Fitting a nanobody to a DUF600 protein

A sheet lined with tyrosine, phenylalanine, valine and leucine poses a chemical problem: a binder has to cover greasy surface while leaving partners for the hydroxyls and backbone groups it takes out of water. This was the site offered by the target, a DUF600 family protein from Bacillaceae. All structures and outcomes here were computed rather than measured, with each mutation's effect inferred from the predicted interface.

Target sequence: MEKELNRLYREVAETVNEMIPEEWEKFYFYAQISETGGGTYFFYNNLRSKEKYKYSVGIPFKYEVDEEEFERKEDSLYKLSKELRNVFKDNQQKTLVLLYDVS

Starting nanobody: QVQLVESGGGLVQPGGSLRLSCAASGFTLSDYINAWFRQAPGKEREGVSWLLDEAGATTYVDSVKDRFTISRHNANNTVYLQMNMLKPEDTAIYYCAALRIYYPGDIVGGSDYWGQGTQVTVSS

In silico complex, binder last:
């Protein structure tokens, strides 16, 4: 269980780091998982404005990113979120929040 | 006994305002991410606003940014959602949530807490 959790945490962090187009200090990764749908989002701060958090959905509208690649990474995060939920065996109220801090 | 209780919902005309309250008992709100979610008929429950840390960092989905404000009063263990410039598309059941933060290295799950919801209807 610990090895599987550490892999999943690392893969979330690596994927989110690739999606953020600037230097960051912290992010909160949020996932809502349901039978009919769901989504993943994250909120991150910039090292220059640590009190202000940006919403991941806004990244493709504010930066020149490959939109198709960005979507594939969102899909990967959703898959990882389902794996994390299964490790914790939480089948109710399908919200997961992870905090990463590079400080 | 642990619970979250929402209040302040109701019927309001487009352009109006409402303030939702969520009182927590049995636990301390500031130990969790405090959030508001909403669910419109036939849609998935979606996050609307988050209060991310004890320093008061907040964030919002774009559709409510600059119209909604989340805040917390630690003394009465209550989180609020001020909703201004309301639109018909804001019509939903609004839920208060206290979300457990998982840190890398955590091997034990925890509990999130959810209210039962309060109806907000924006209609002429």

Numbering runs sequentially along each chain, without an antibody scheme. The nanobody's CDR2 loop lay against the target's Tyr28, Phe43 and Tyr53. Its CDR3 loop paired with the target strand carrying Val97 and Leu99 and reached the helix bearing Leu5 and Tyr9. Each candidate was made from the baseline, the best design up to that point.

The binder with Leu99 to Phe was predicted to roughly match the baseline. This CDR3 leucine rested on target Val97, and the ring extended that contact to target Tyr30 and Thr95. Covering more of the sheet brought no clear benefit, so leucine stayed.

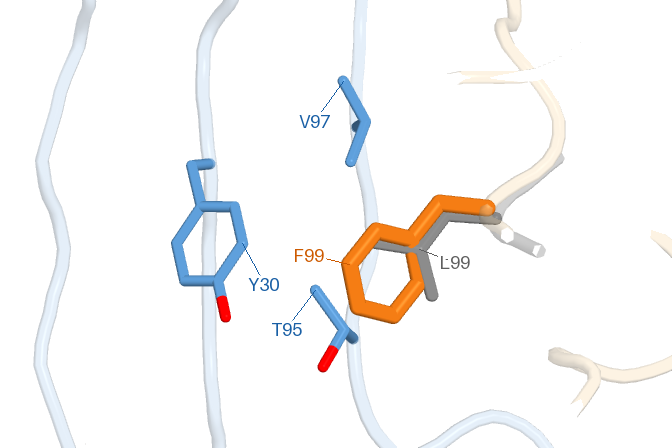
Binder Leu99 to Phe, with the old side chain gray, the new one orange, and target Tyr30, Thr95 and Val97 blue. Only one of the repeated predictions is pictured each time, with dashes for its possible hydrogen bonds; the text follows the consensus of the predictions, so the two can differ.

Following Ala57 to Gly in CDR2, the binder was expected to hold the target about as tightly as before. Losing the methyl group left little contact with target Tyr53, but binder Asp53 and Thr59 gained hydrogen bonds to that residue. These effects may have cancelled, and alanine was kept.

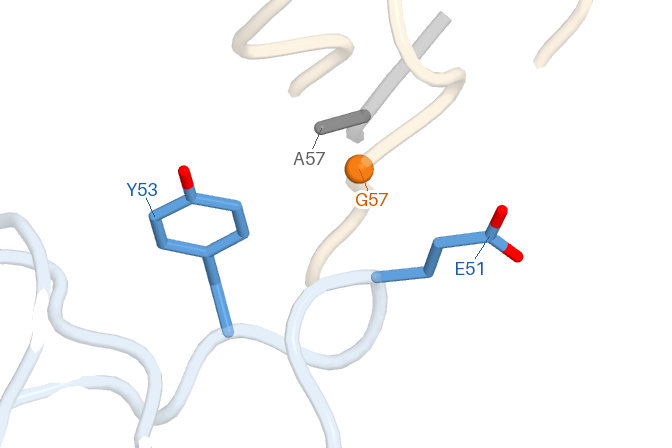
Binder Ala57 to Gly beside target Glu51 and Tyr53.

For Pro104 to Ala in CDR3, the predicted verdict was far worse binding. Proline had nestled against target Tyr9 and Tyr100, and the mutant could not be placed reliably. Proline both sits well against aromatic rings and restrains the backbone, so either role may have been missed.

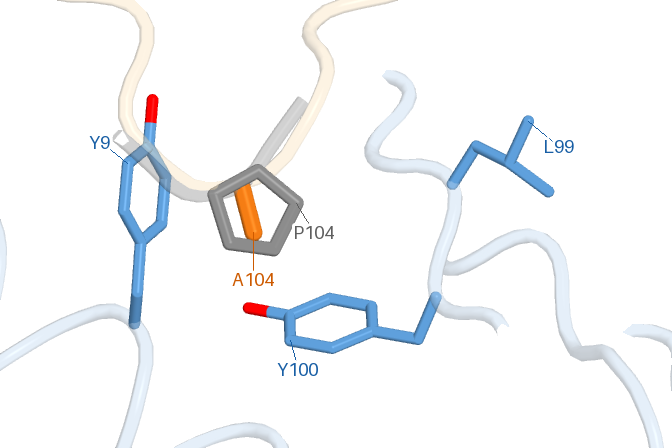
Binder Pro104 to Ala with target Tyr9, Leu99 and Tyr100.

Leu52 to Val, Tyr103 to Arg and Val108 to Gly together produced tighter modelled binding than the baseline. In CDR2, valine retained the backbone hydrogen bond to target Tyr28 and the contacts with target Phe43 and Tyr53. In CDR3, arginine still lay against target Leu99, adding a salt bridge to target Asp101 and a backbone hydrogen bond to target Tyr9. Position 108 only grazed target Phe88 either way. No single mutation could be credited, and all three were carried forward.

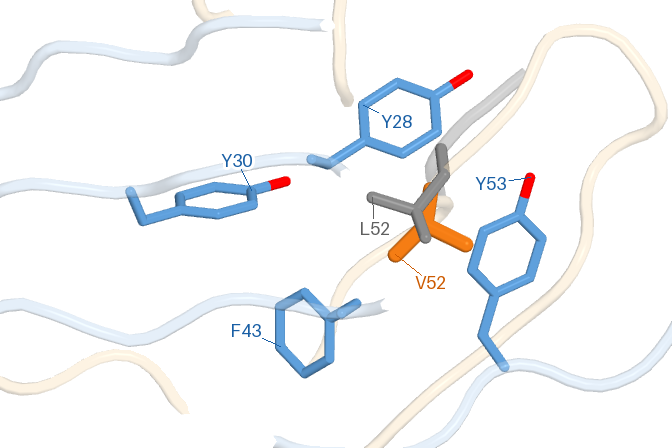
Binder Leu52 to Val among target Tyr28, Tyr30, Phe43 and Tyr53.

The candidate with Tyr102 to Arg, Arg103 to Gln and Pro104 to Ala was predicted to fall far below the baseline. This CDR3 stretch had gripped the target strand, with Tyr102 bonding backbone to backbone with target Val97 and Leu99. No trustworthy arrangement emerged for the mutant. Losing the proline had already been damaging alone, so the other mutations could not be judged.

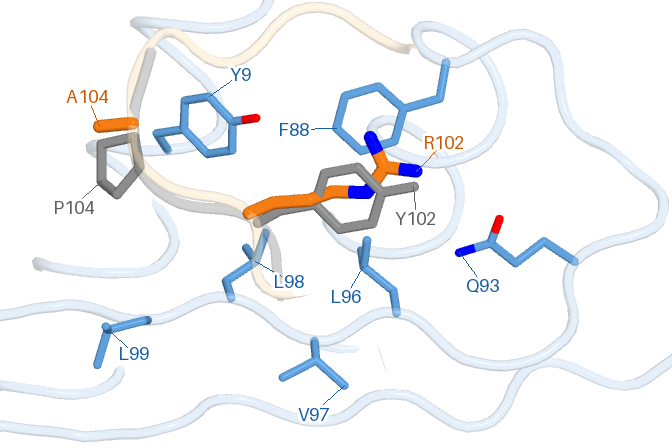
Binder Tyr102 to Arg and Pro104 to Ala near target Tyr9, Phe88, Val97 and Leu99.

After Arg100 to Val in CDR3, the binder was expected to bind more tightly. Both side chains only brushed target Val97, but binder Ile107 gained a backbone hydrogen bond with target Lys89. The benefit was probably indirect, perhaps from removing a long, charged side chain and letting the loop settle. Val100 joined the baseline.

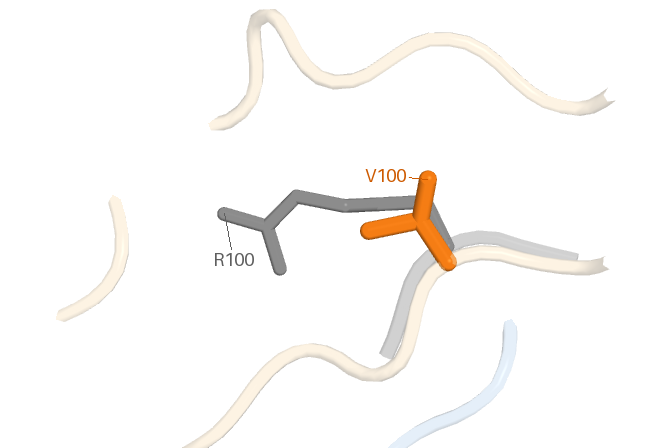
Binder Arg100 to Val, with no target residue near enough to draw.

The computed verdict on Gly105 to Asp was much weaker binding. This CDR3 glycine had skimmed target Leu5 and Tyr9, whereas aspartate found no stable contact. Backbone hydrogen bonds from binder Arg103 to target Tyr9 and binder Ile107 to target Lys89 disappeared. Glycine permits turns that other residues resist, and the loop may have needed one here.

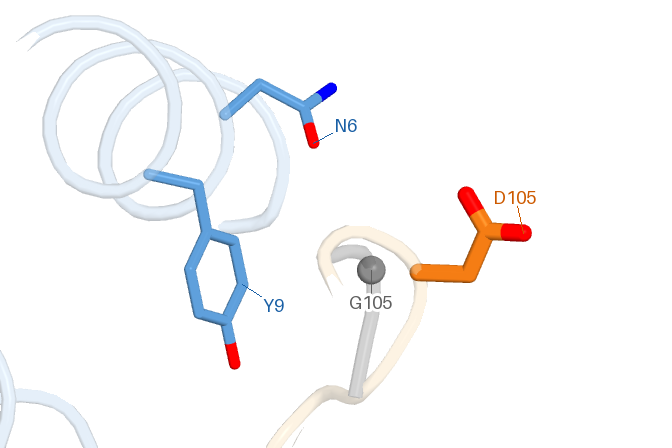
Binder Gly105 to Asp near target Asn6 and Tyr9.

Gly110 to Thr, compared with the baseline, gave looser predicted binding. Either residue made only glancing contact with target Gln93. Elsewhere in CDR3, Asp112 gained a hydrogen bond to that glutamine, but Tyr102, Arg103 and Ile107 lost hydrogen bonds to the target. The branched side chain probably disturbed the loop's shape.

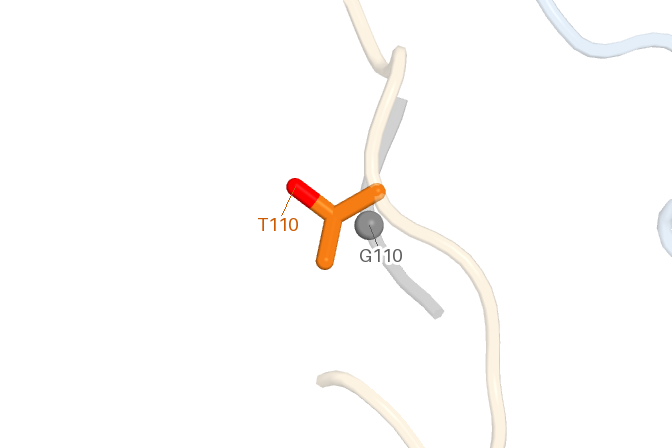
Binder Gly110 to Thr, with no target residue within drawing range.

The binder carrying Gly109 to Met was predicted to underperform the baseline. Glycine had hovered by target Lys89, Asp90 and Gln93, and methionine settled against that lysine. The contacts did not explain the decline, though reduced backbone freedom in CDR3 might.

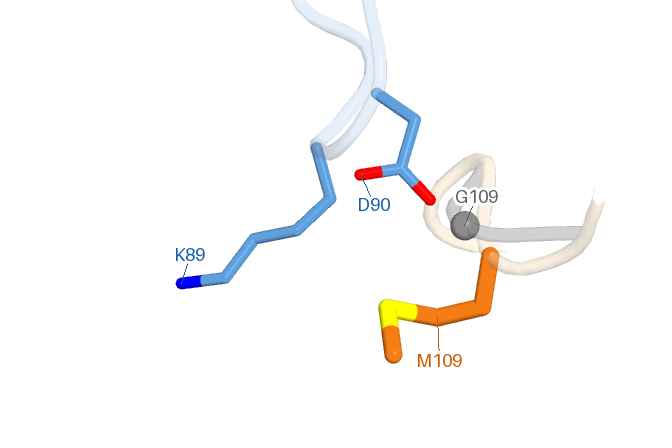
Binder Gly109 to Met beside target Lys89 and Asp90.

Following Gly108 to Tyr, the binder was expected to bind far less tightly. Where glycine had hardly met the target, tyrosine pressed on target Phe88 and hydrogen bonded to target Asp90. However, binder Tyr102 lost its hold on target Phe88 and Gln93, and binder Arg103 lost its bond to target Tyr9. The new ring seemed to gain its contacts at the expense of existing ones.

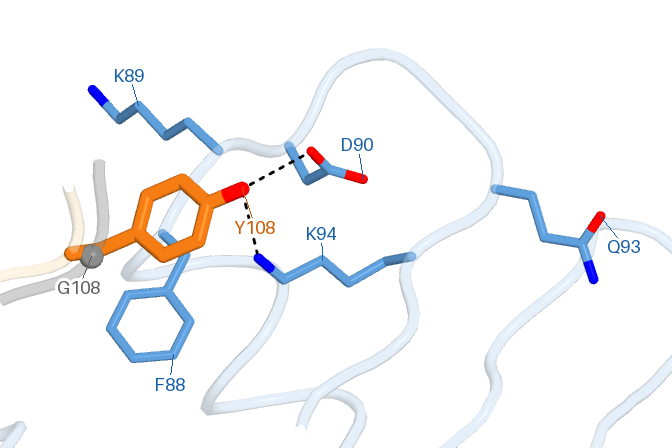
Binder Gly108 to Tyr with target Phe88, Lys89, Asp90 and Gln93.

For Asp53 to Gln in CDR2, the modelled verdict was weaker binding. Aspartate had lain against target Tyr28 and Tyr53, hydrogen bonding to the latter. Glutamine merely brushed target Tyr28, and binder Tyr102 lost its bond to target Gln93. The longer, neutral side chain apparently fitted these tyrosines less well.

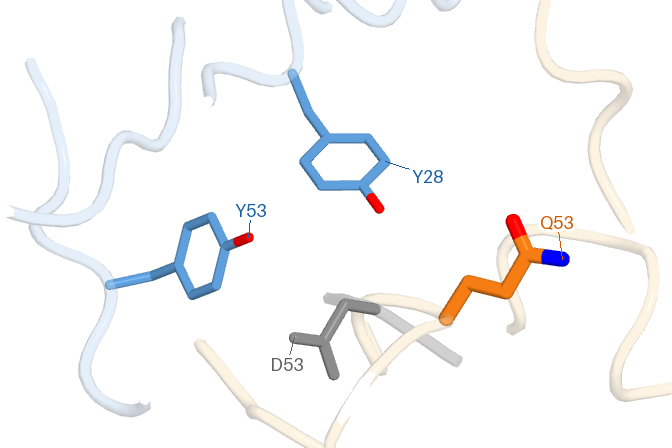
Binder Asp53 to Gln beside target Tyr28 and Tyr53.

Thr59 to Tyr in CDR2 produced looser computed binding than the baseline. The ring kept threonine's contact with target Phe43 and reached target Tyr55. Farther away, binder Asp112 gained a hydrogen bond to target Gln93 while binder Ile107 lost its bond to target Lys89. Accommodating the ring may have shifted how the nanobody sat.

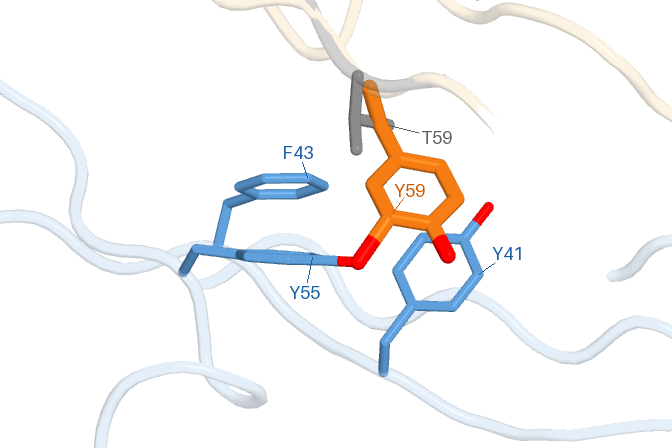
Binder Thr59 to Tyr with target Tyr41, Phe43 and Tyr55, the old binder overlaid on the new pose.

The candidate combining Val52 to Tyr, Tyr102 to Arg and Gly105 to Asp was predicted to trail the baseline by a wide margin. Binder Tyr52 touched the same aromatics as valine, and Arg102 preserved the backbone pairing with the target strand. Asp105 again found no lasting partner, while binder Asp53 and Ile107 lost hydrogen bonds. Given its earlier showing, Gly105 to Asp could have been enough to cause the drop.

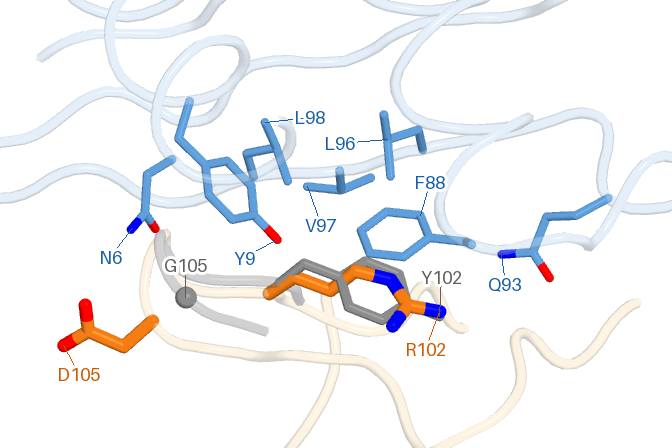
Binder Tyr102 to Arg and Gly105 to Asp near target Tyr9, Phe88, Val97 and Leu98.

With Ala57 to Pro, the binder was expected to hold the target less tightly. Proline kept alanine's contact with target Tyr53 and added target Glu51, but binder Arg103 lost its backbone bond to target Tyr9. Since glycine had been tolerated here, proline's rigid backbone was a plausible cause.

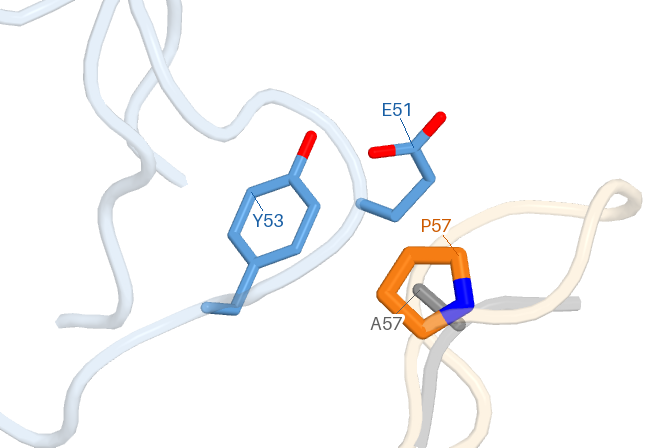
Binder Ala57 to Pro beside target Glu51 and Tyr53.

The predicted verdict on Ile33 to Ala in CDR1 was greatly improved binding. Isoleucine had leaned on target Tyr28 and Tyr30, whereas alanine scarcely reached target Tyr30 and Val97. Meanwhile, binder Trp50 gained a hydrogen bond to target Tyr41. Trimming a bulky side chain may have let its neighbours seat better against the sheet. Ala33 entered the baseline.

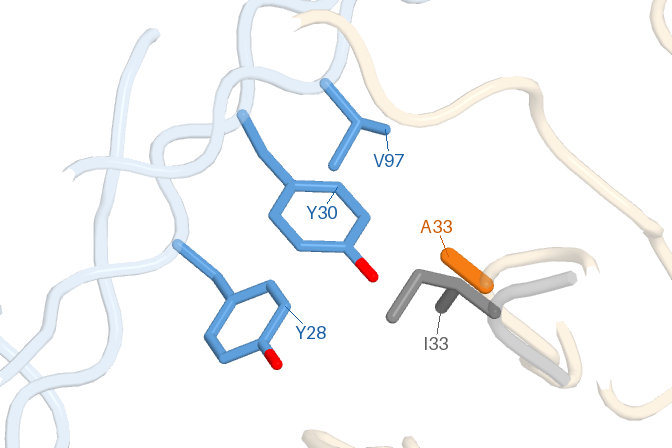
Binder Ile33 to Ala with target Tyr28, Tyr30 and Val97.

Ala57 to Val, Arg103 to Asp and Gly108 to Arg, set against this baseline, gave far looser modelled binding. Valine still touched target Tyr53, but aspartate lost the backbone bond to target Tyr9 and most contact with target Leu99. Arginine at 108 found no consistent partner, and binder Trp50, Val52 and Asp53 lost contacts too. The damage spanned both loops and could not be assigned to one mutation.

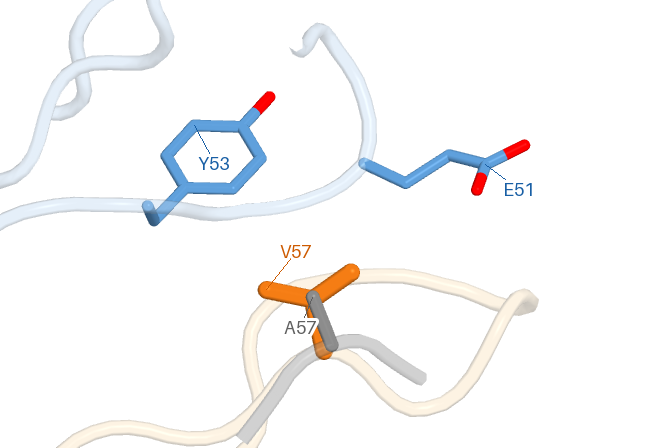
Binder Ala57 to Val beside target Glu51 and Tyr53.

The binder with Glu54 to Thr, Thr59 to Ile and Val100 to Tyr was predicted to be about level with the baseline. Positions 54 and 100 had little target contact before or after. Isoleucine spread from target Phe43 to target Tyr53, Lys54 and Tyr55, while binder Asp53 lost its hydrogen bond. Gains and losses may have balanced, and none of these mutations was kept.

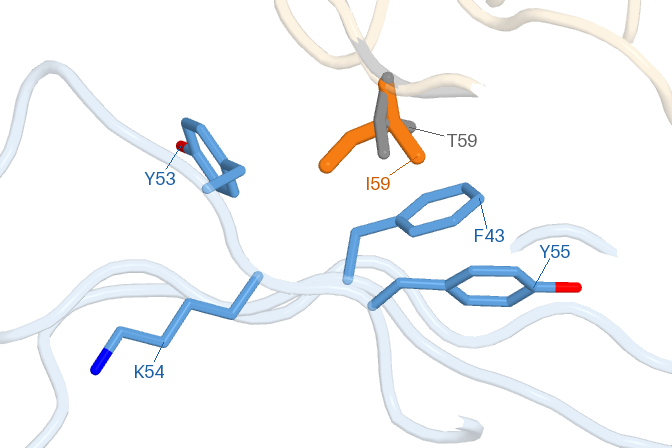
Binder Thr59 to Ile with target Phe43, Tyr53, Lys54 and Tyr55.

Following Gly108 to Trp, the binder was expected to bind less tightly. The indole lay against target Phe88, which glycine had only grazed, but binder Arg103 lost its backbone bond to target Tyr9. As with tyrosine, a large ring here appeared to unsettle another part of CDR3.

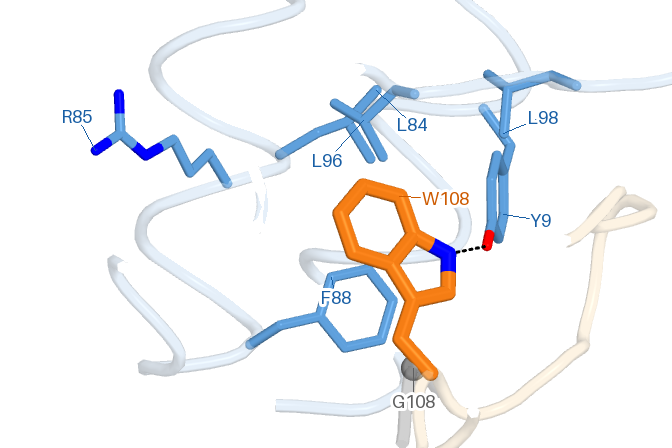
Binder Gly108 to Trp near target Tyr9, Phe88, Leu96 and Leu98.

For Asp53 to Glu, the computed verdict was worse binding. Glutamate retained aspartate's contacts with both tyrosines, adding a hydrogen bond to target Tyr28 and a salt bridge to target Lys26. Those contacts did not account for the result. One possibility was that ordering and desolvating the longer side chain cost more than its new bonds returned.

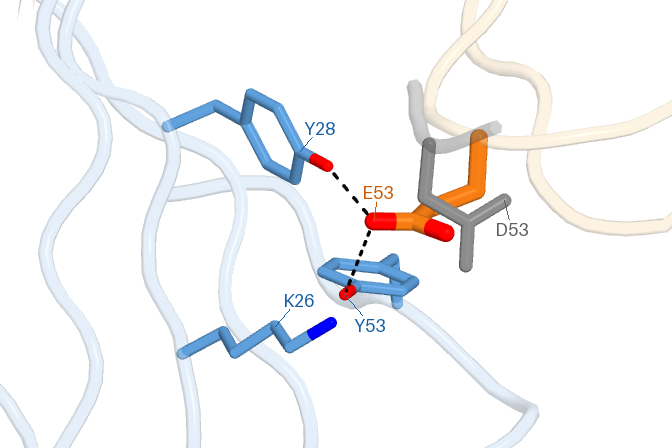
Binder Asp53 to Glu with target Lys26, Tyr28 and Tyr53.

The best design overall carried Ile33 to Ala, Leu52 to Val, Arg100 to Val, Tyr103 to Arg and Val108 to Gly. It was predicted to bind far better than the starting nanobody, with a confidently modelled interface.

Final sequence: QVQLVESGGGLVQPGGSLRLSCAASGFTLSDYANAWFRQAPGKEREGVSWLVDEAGATTYVDSVKDRFTISRHNANNTVYLQMNMLKPEDTAIYYCAALVIYRPGDIGGGSDYWGQGTQVTVSS

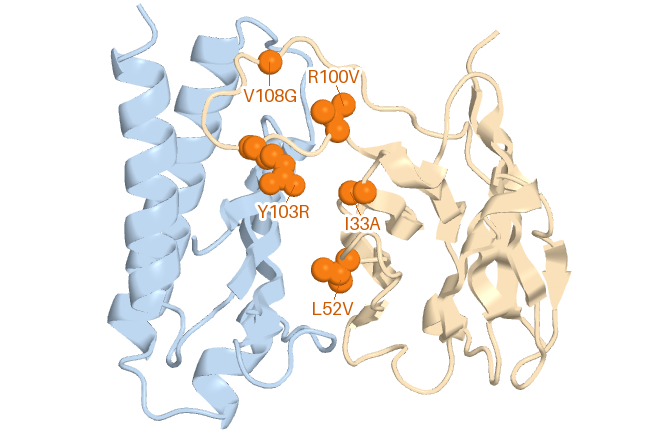
The final complex, with the target pale blue, the binder pale orange and the side chains changed from the start as orange spheres.

The predictions favored a binder whose CDR3 followed the target's strand. Binder Tyr102 paired its backbone with target Val97 and Leu99 while resting on target Phe88 and Leu96. Arginine at 103 lay along target Leu99 and bonded through its backbone to target Tyr9, and proline at 104 fitted against target Tyr9 and Tyr100. Around that anchor, glycine was favored at binder positions 105, 108, 109 and 110, and valine over arginine at 100.

On the target's aromatic sheet, the favored design used Trp50 to cover target Tyr30, Tyr41 and Phe43, surrounded by compact binder side chains: alanine at 33, valine at 52, the short acid aspartate at 53, alanine or glycine at 57, and threonine or possibly isoleucine at 59. The predictions argued against replacing the binder's Pro104, filling its CDR3 glycine positions, lengthening Asp53, or placing proline at 57 or tyrosine at 59. Extra contacts often came with no better predicted binding, and the largest gain came from making a side chain smaller.